# Shaping a minibinder against a MoaD/ThiS family protein

The starting design is a helical minibinder of 86 residues, modelled against a MoaD/ThiS family protein from a Clostridia bacterium.

Target: MRIKLHLSGPIKTGPYSDQYSAGAGELEIRDRTTPREVLGILDIPPENIIALINGKPVNLDQELSNGDRVVLMLPQSGGEGKTGKL

Starting design: QSLIELIESAISALKKVLKKGSSDKEKEKVIEKVEKRFKHHKLLISQLREAEKFADDPKSVVETMLLILKAFAKLFKSNPLFSALQ

In silico complex, binder last:
Amino acid sequence: MRIKLHLSGPIKTGPYSDQYSAGAGELEIRDRTTPREVLGILDIPPENIIALINGKPVNLDQELSNGDRVVLMLPQSGGEGKTGKL
Amino acid sequence: QSLIELIESAISALKKVLKKGSSDKEKEKVIEKVEKRFKHHKLLISQLREAEKFADDPKSVVETMLLILKAFAKLFKSNPLFSALQ
């Protein structure tokens, strides 16, 4: 199935974060995939991630459907998301 | 009043408006008050406004803002340097 994925906040972890950091993109995934599994595909830690499916906040284990609009948000603690900082 | 106390007070107000079964207009009023409270805290306000951008209805905005504020409170309490830099 295909979803519309938007990464919001300073999600700059793992080798794939640049593919979606500039805004919305599409992702081809298996049926019954969850936001937690999407984070694993993207090599993004799930801690403190807020997921929205079609404008509604959900837990990370909510199953996705074809065509879903998915937003993954990382609340920022200050310097963690800045370029050149740890 | 400290920033963490302001965050916890905002969390309480958002929880209360969900619990009352309040109208969308009442939820919108609390959302506006929370945004005004943090208008000068650039990082926090930008993430709170993303809740408004990506959530489809006032209930989902309130729920998403709660998740954001709870995450900030957790990060704030766990990072003494973050507290000192505010």
């Amino acid at each position: 199935m295909r979803i519309k994925l938007h990464l919001s906040g300073p999600i700059k972890t793992g080798p794939y974060s640049d593919q979606y950091s500039a805004g919305a993109g599409e992702l081809e995934i298996r049926d019954r995939t969850t936001p937690r599994e999407v984070l694993g595909i993207l090599d993004i830690p799930p801690e403190n991630i807020i997921a929205l499916i079609n404008g509604k906040p959900v837990n990370l284990d909510q199953e996705l459907s074809n065509g879903d609009r998915v937003v993954l948000m990382l609340p920022q603690s200050g310097g963690e998301g800045k370029t050149g900082k740890l | 009043q400290s920033l963490i106390e302001l965050i916890e007070s905002a969390i309480s107000a958002l929880k209360k408006v969900l619990k009352k079964g309040s109208s969308d207009k009442e939820k919108e009023k609390v959302i506006e008050k929370v945004e005004k409270r943090f208008k000068h805290h650039k990082l926090l306000i930008s993430q709170l406004r993303e809740a408004e951008k990506f959530a489809d209805d006032p209930k989902s905005v309130v729920e998403t803002m709660l998740l954001i504020l709870k995450a900030f409170a957790k990060l704030f309490k766990s990072n003494p340097l973050f507290s000192a830099l505010q």

The binder's helix 3 runs from the target's P75 and Q76 to the strand residues H6, S8 and V71. In the following loop, binder D56 meets target G55 and R69. Helix 4 covers the target's I50 and P75, and helix 5 reaches its S77.

All structures are computed, and effects on binding are judged by a model's interface score, with nothing measured. Each design is made from the current lead, initially the starting design, and its edits are kept only if it beats that lead. Edits always refer to binder residues.

## Helix 3 and its neighbours

The first design combines Q47M, E50P and F54M. Q47 hydrogen-bonds to the backbone of target L74 and Q76, E50 hydrogen-bonds to target S8, and F54 rests on target H6 and V71. Predicted binding is far weaker. M47 lies against the target's G9 and M73 to P75, P50 only grazes the surface, and M54 keeps V71 and bonds to the backbone of R69. Losing the side-chain hydrogen bonds and putting proline in a helix are both plausible costs.

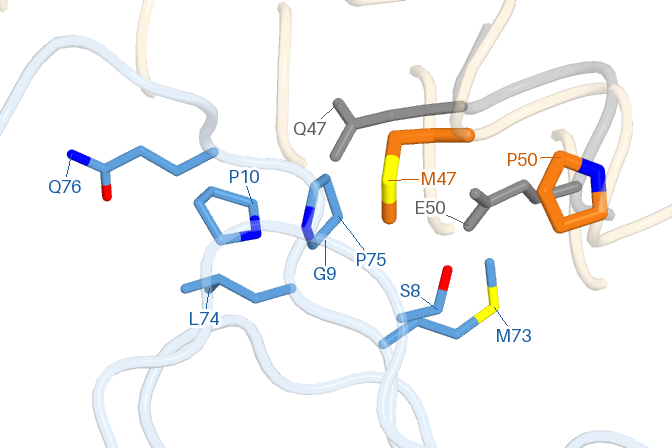
Q47M and E50P near target S8, M73 and L74 to Q76, with old side chains gray, new ones orange and target residues blue. Dashes in these pictures mark polar contacts in a single prediction; the text goes by what most predictions agree on, which may be fewer bonds.

Q47N alone shortens the amide that bonds to the target's backbone at L74 and Q76. The score is about level. N47 touches target P75 without those bonds, while binder E50 gains contact with target M73. The glutamine's bonds therefore seem dispensable in this setting.

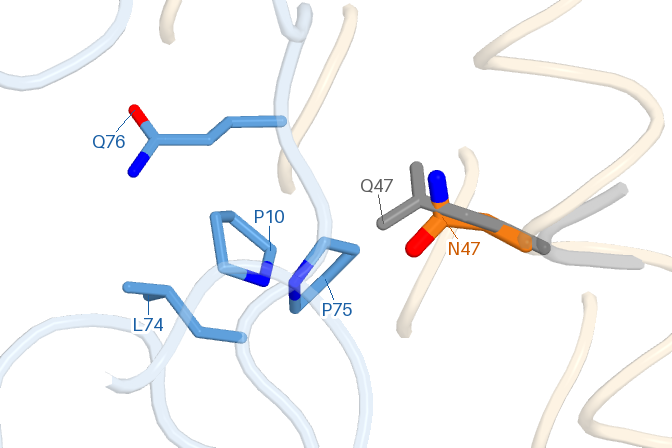
Q47N beside target L74, P75 and Q76.

Next come E50S, T64I and L75H. E50 bonds to target S8, whereas T64 only skims target I50, L52, P57 and M73, and L75 skims N48, P75 and S77. This design comes out behind in the prediction. I64 settles on target L52 and P57, and H75 bonds to the backbone of S77, but S50 hardly reaches S8. That lost bond may outweigh the gains, though the edits cannot be separated.

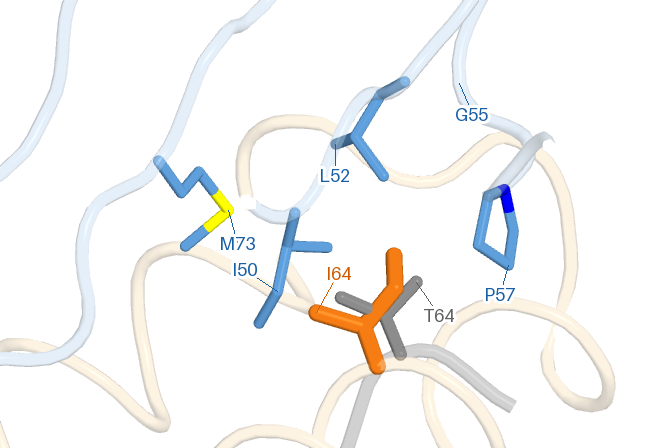
T64I among target I50, L52, P57 and M73.

E52V replaces a glutamate with no steady target contact. Predicted binding is essentially unchanged. V52 also stays clear of the target, which probably explains the indifference despite some reshuffled contacts around target P75 and Q76.

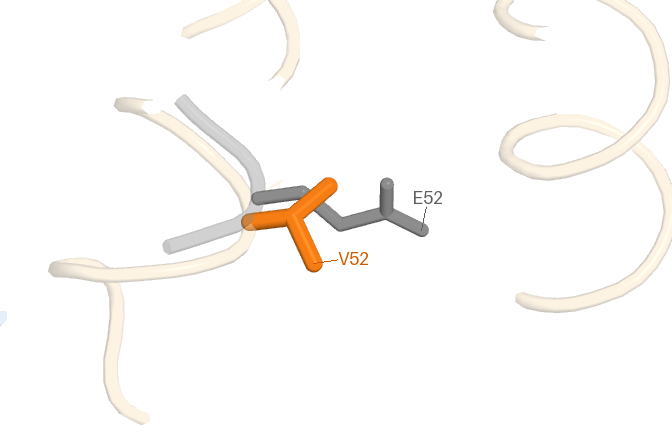
E52V, with no target residue close enough to draw.

## The loop after helix 3 and the face of helix 4

A55V enlarges a loop alanine that brushes target L52 and G55. The result is inferior by the score. V55 presses on target G55, and binder D56 loses both its packing and its backbone hydrogen bond there. The branched side chain appears to obstruct the close approach of the two backbones.

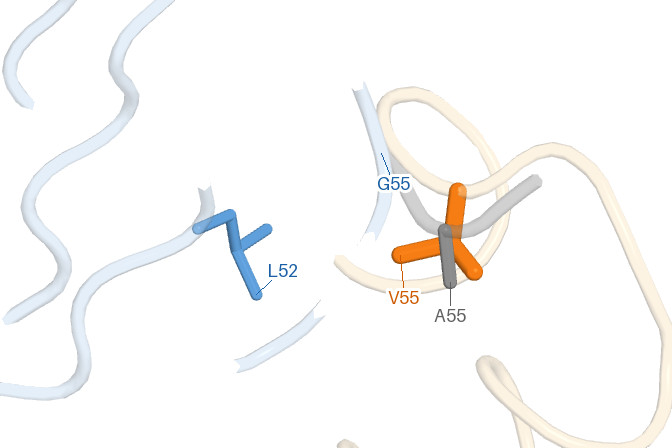
A55V next to target L52 and G55.

E50Y, L67P and L75I change the partner of target S8, a leucine lying on target I50, and another loosely touching N48, P75 and S77. The design falls far behind in the prediction. The binder shifts, leaving Y50 on target V71 and M73, P67 on P57, and I75 on N48 and P75. Proline may distort helix 4, and the S8 bond is also gone.

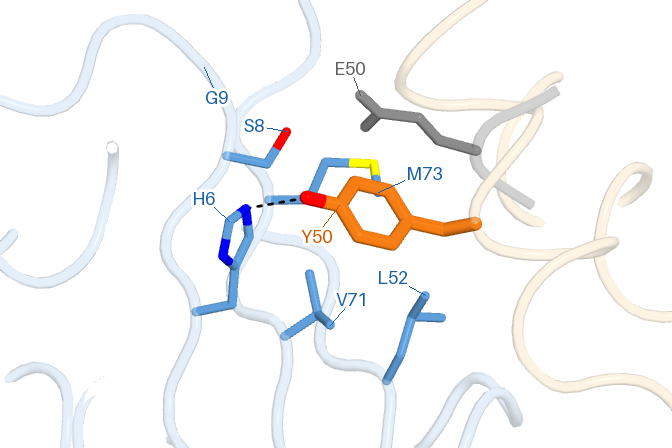
E50Y near target H6, S8, V71 and M73.

In A55T, I68K and L75N, the old A55 and L75 make glancing contacts near target G55 and P75 respectively, while I68 sits against target I50. Predicted binding is much weaker. The model cannot place this binder with confidence, so its contacts are unknown. Putting a charge against hydrophobic I50 is one possible cause, and branching at position 55 is another.

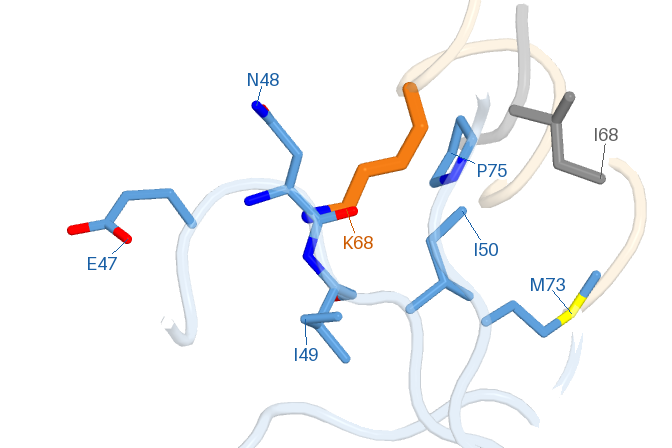
I68K, overlaid on the earlier design's pose, near target N48, I50, M73 and P75.

T64L alone enlarges the threonine that skims target I50, L52, P57 and M73. It proves inferior by the score. Yet L64 packs against I50, L52 and M73, and binder F54 and I68 also gain contact with target M73. The contacts do not explain the loss, a reminder that more packing need not improve a prediction.

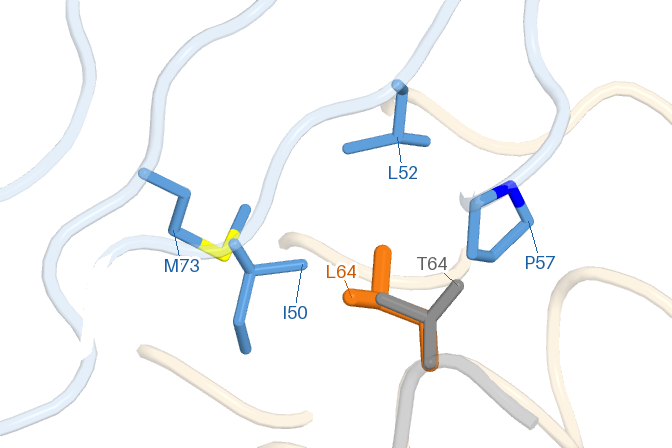
T64L facing target I50, L52, P57 and M73.

Another design carries F54T, D56Y and S60L. F54 covers target H6 and V71, D56 bonds to target G55 and forms a salt bridge with R69, and S60 lightly touches target G55 to P57. It comes out far behind in the prediction. T54 and L60 make only faint contact, Y56 makes none that lasts, and the binder shifts, losing its bonds to target S8 and Q76. Removing the ring and the salt bridge together probably unmoors this end of the interface.

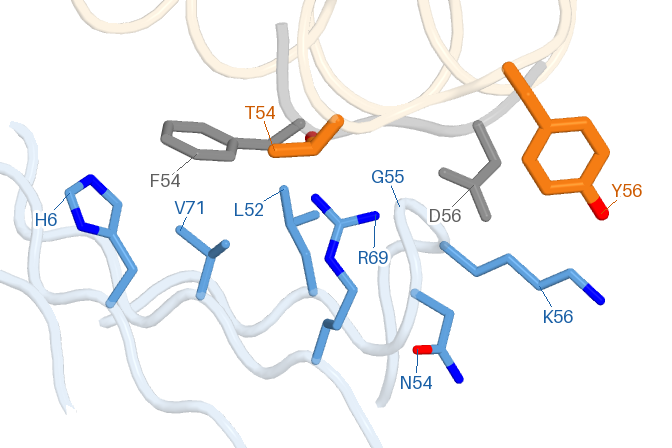
F54T and D56Y near target H6, G55, R69 and V71.

## Around the target's P75 and S77

L48A, A71I and L75Q alter a leucine with no steady contact, an alanine on target P75, and the leucine grazing target N48, P75 and S77. Predicted binding is stronger, and this becomes the current lead. I71 spans target N48, I50 and P75, while A48 stays clear and Q75 remains peripheral. Binder F54 and I68 pick up target M73, and Q47 loses its bond to target L74. Isoleucine plausibly fills room that alanine leaves empty, though it is not tested alone.

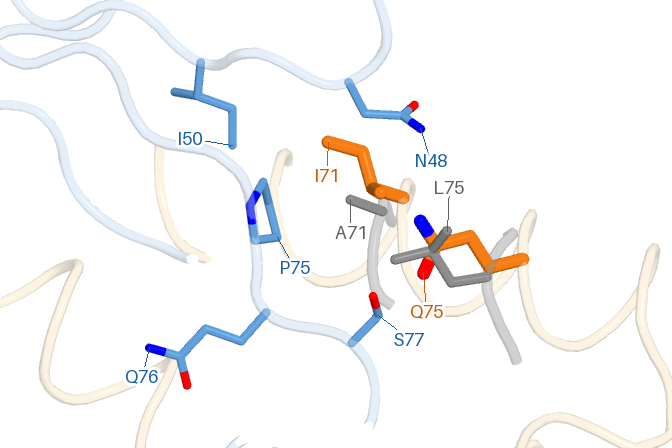
A71I and L75Q beside target N48, I50, P75 and S77.

On this background come L43N, F72L and F82L. Here L43 just reaches target Q76, F72 lies on P75 and Q76, and F82 has no steady partner. The design is superior by the score and takes over as the current lead. N43 bonds to the backbone of target S77, L72 extends its packing to S77, and L82 brushes it. Binder Q75 gains bonds to the target backbone at P75 and S77, and T64 meets target L52. Amides suit exposed backbone, and the smaller leucine may let this loop nestle closer.

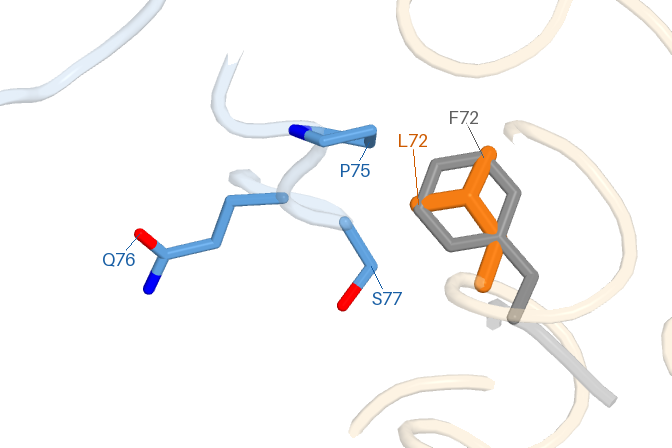
F72L against target P75, Q76 and S77.

## The strands and the target's tail

F54V, A55N and L67M replace the ring now covering target H6, S8, V71 and M73, the alanine near target G55, and the leucine on target I50. Predicted binding weakens. V54 touches only L52 and V71, N55 makes slight contacts, and M67 stays on I50. Reduced coverage of the strands is a likely contributor.

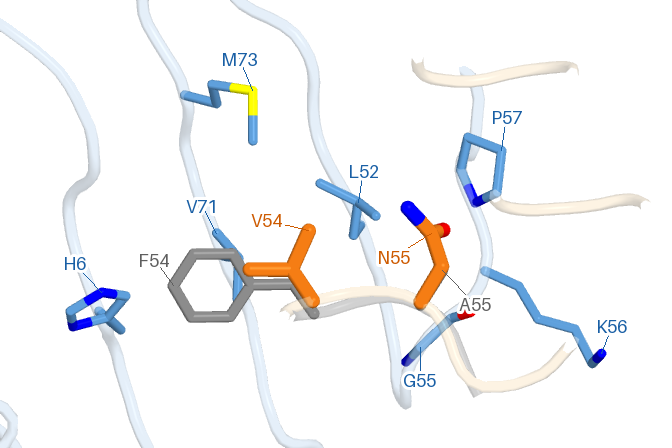
F54V and A55N near target H6, L52, G55 and V71.

Q47N is now tried on the current lead, where Q47 bonds only to the backbone of target Q76. It comes out ahead in the prediction and is carried forward. N47 keeps that bond and packs against P75 and Q76, although binder Q75 loses its backbone bonds and L72 leaves target Q76. The same edit was neutral earlier, so the intervening edits may have created a spacing that suits the shorter amide.

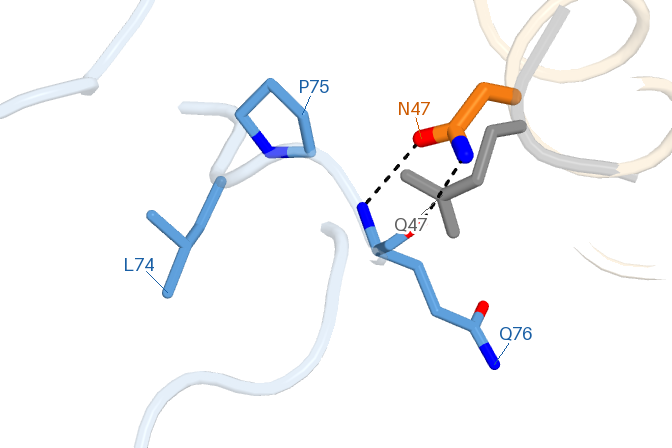
Q47N alongside target L74, P75 and Q76.

E50I, Q75N and L82V change a glutamate that bonds to target S8 and touches M73, a glutamine skirting target N48 and S77, and a leucine now resting on S77. The design is inferior by the score. I50 of the binder keeps only M73, N75 barely reaches N48, and V82 loses contact. Binder L72, F76 and Q86 also let go of target S77. Losses at both S8 and S77 probably outweigh a new bond from binder K74 to target N48.

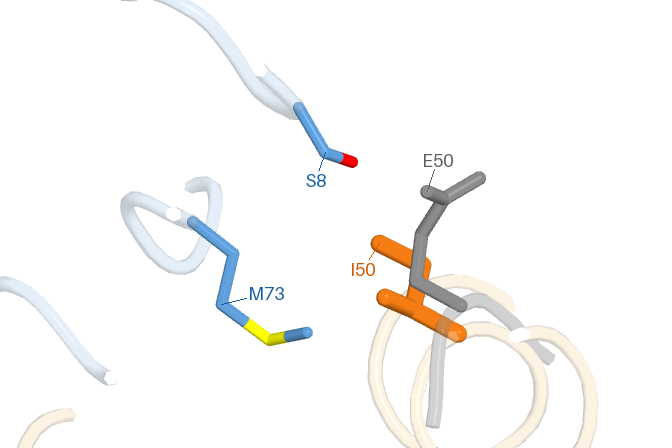
E50I beside target S8 and M73.

With F54Y, L72E and L81F, the old residues cover target H6, S8 and V71, target P75 and S77, and target L86, respectively. The prediction puts this design behind. Y54 keeps its packing and adds a bond to H6, but E72 only grazes Q76 and F81 loses its hold. Binder F76 and Q86 also leave target S77. The cost seems to lie along the tail, where a carboxylate is a poor partner for proline.

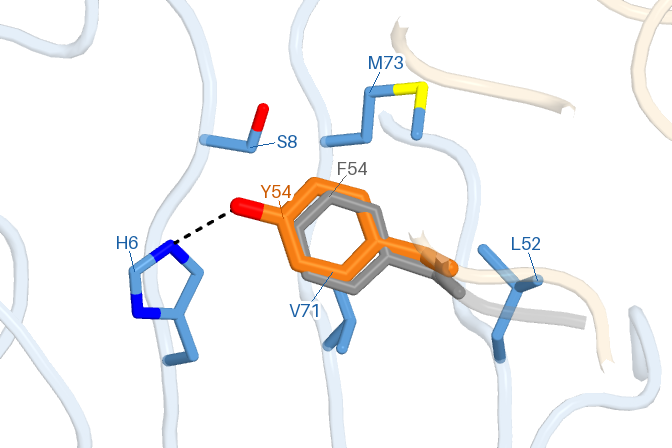
F54Y over target H6, S8 and V71.

N47Q, A55S and L85M replace the asparagine bonded to target Q76, the alanine near target L52 and G55, and a leucine brushing target G78 and G79. Predicted binding is weaker. Q47 retains only P75, S55 stays marginal, and M85 has no steady contact. Binder N43 gains backbone bonds to target Q76 and S77, while Q86 loses its bond to S77. The result fits a preference for asparagine at 47 here, without isolating it.

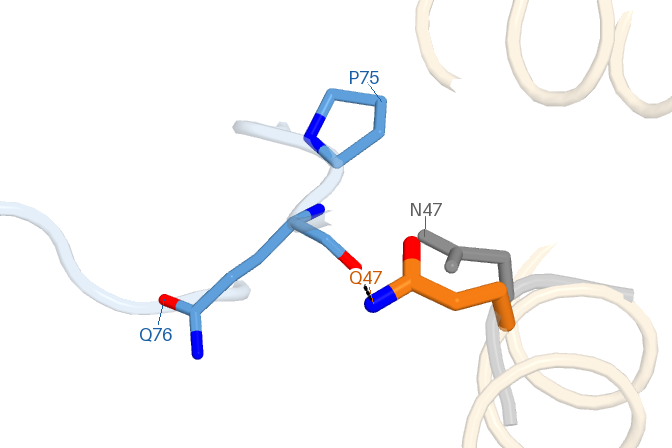
N47Q next to target P75 and Q76.

## What the target favors

The best design overall carries L43N, Q47N, L48A, A71I, F72L, L75Q and F82L. It is far superior to the start by the score, and its interface is predicted with confidence.

Final design: QSLIELIESAISALKKVLKKGSSDKEKEKVIEKVEKRFKHHKNLISNAREAEKFADDPKSVVETMLLILKILAKQFKSNPLLSALQ

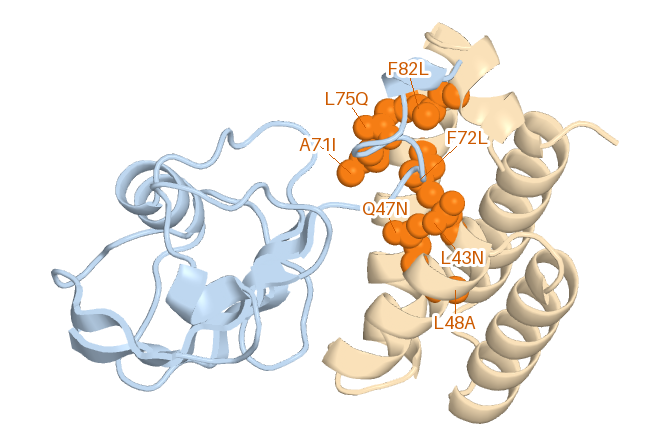
The final complex, with the target pale blue, the binder pale orange and side chains that differ from the start as orange spheres.

The predictions favor a hydrophobic centre, with binder L67, I68 and I71 on target I50, and I68, I71 and L72 around target P75. Along the target's tail they favor short amides at binder positions 43 and 47, hydrogen-bonding to Q76, with leucines at 81 and 82 meeting L86 and S77. Toward the other end, they favor keeping binder E50 for target S8, an aromatic ring at 54 over H6 and V71, and D56 for G55 and R69. Most of these preferences are inferred from grouped edits.

Single edits argue against valine at binder position 55 and leucine at 64, so alanine and threonine remain the favored choices, while position 52 tolerates valine. Less directly, the predictions discourage prolines in the contacting helices, charges at 68 or 72, and giving up the hydrogen bond to target S8 for nonpolar contact.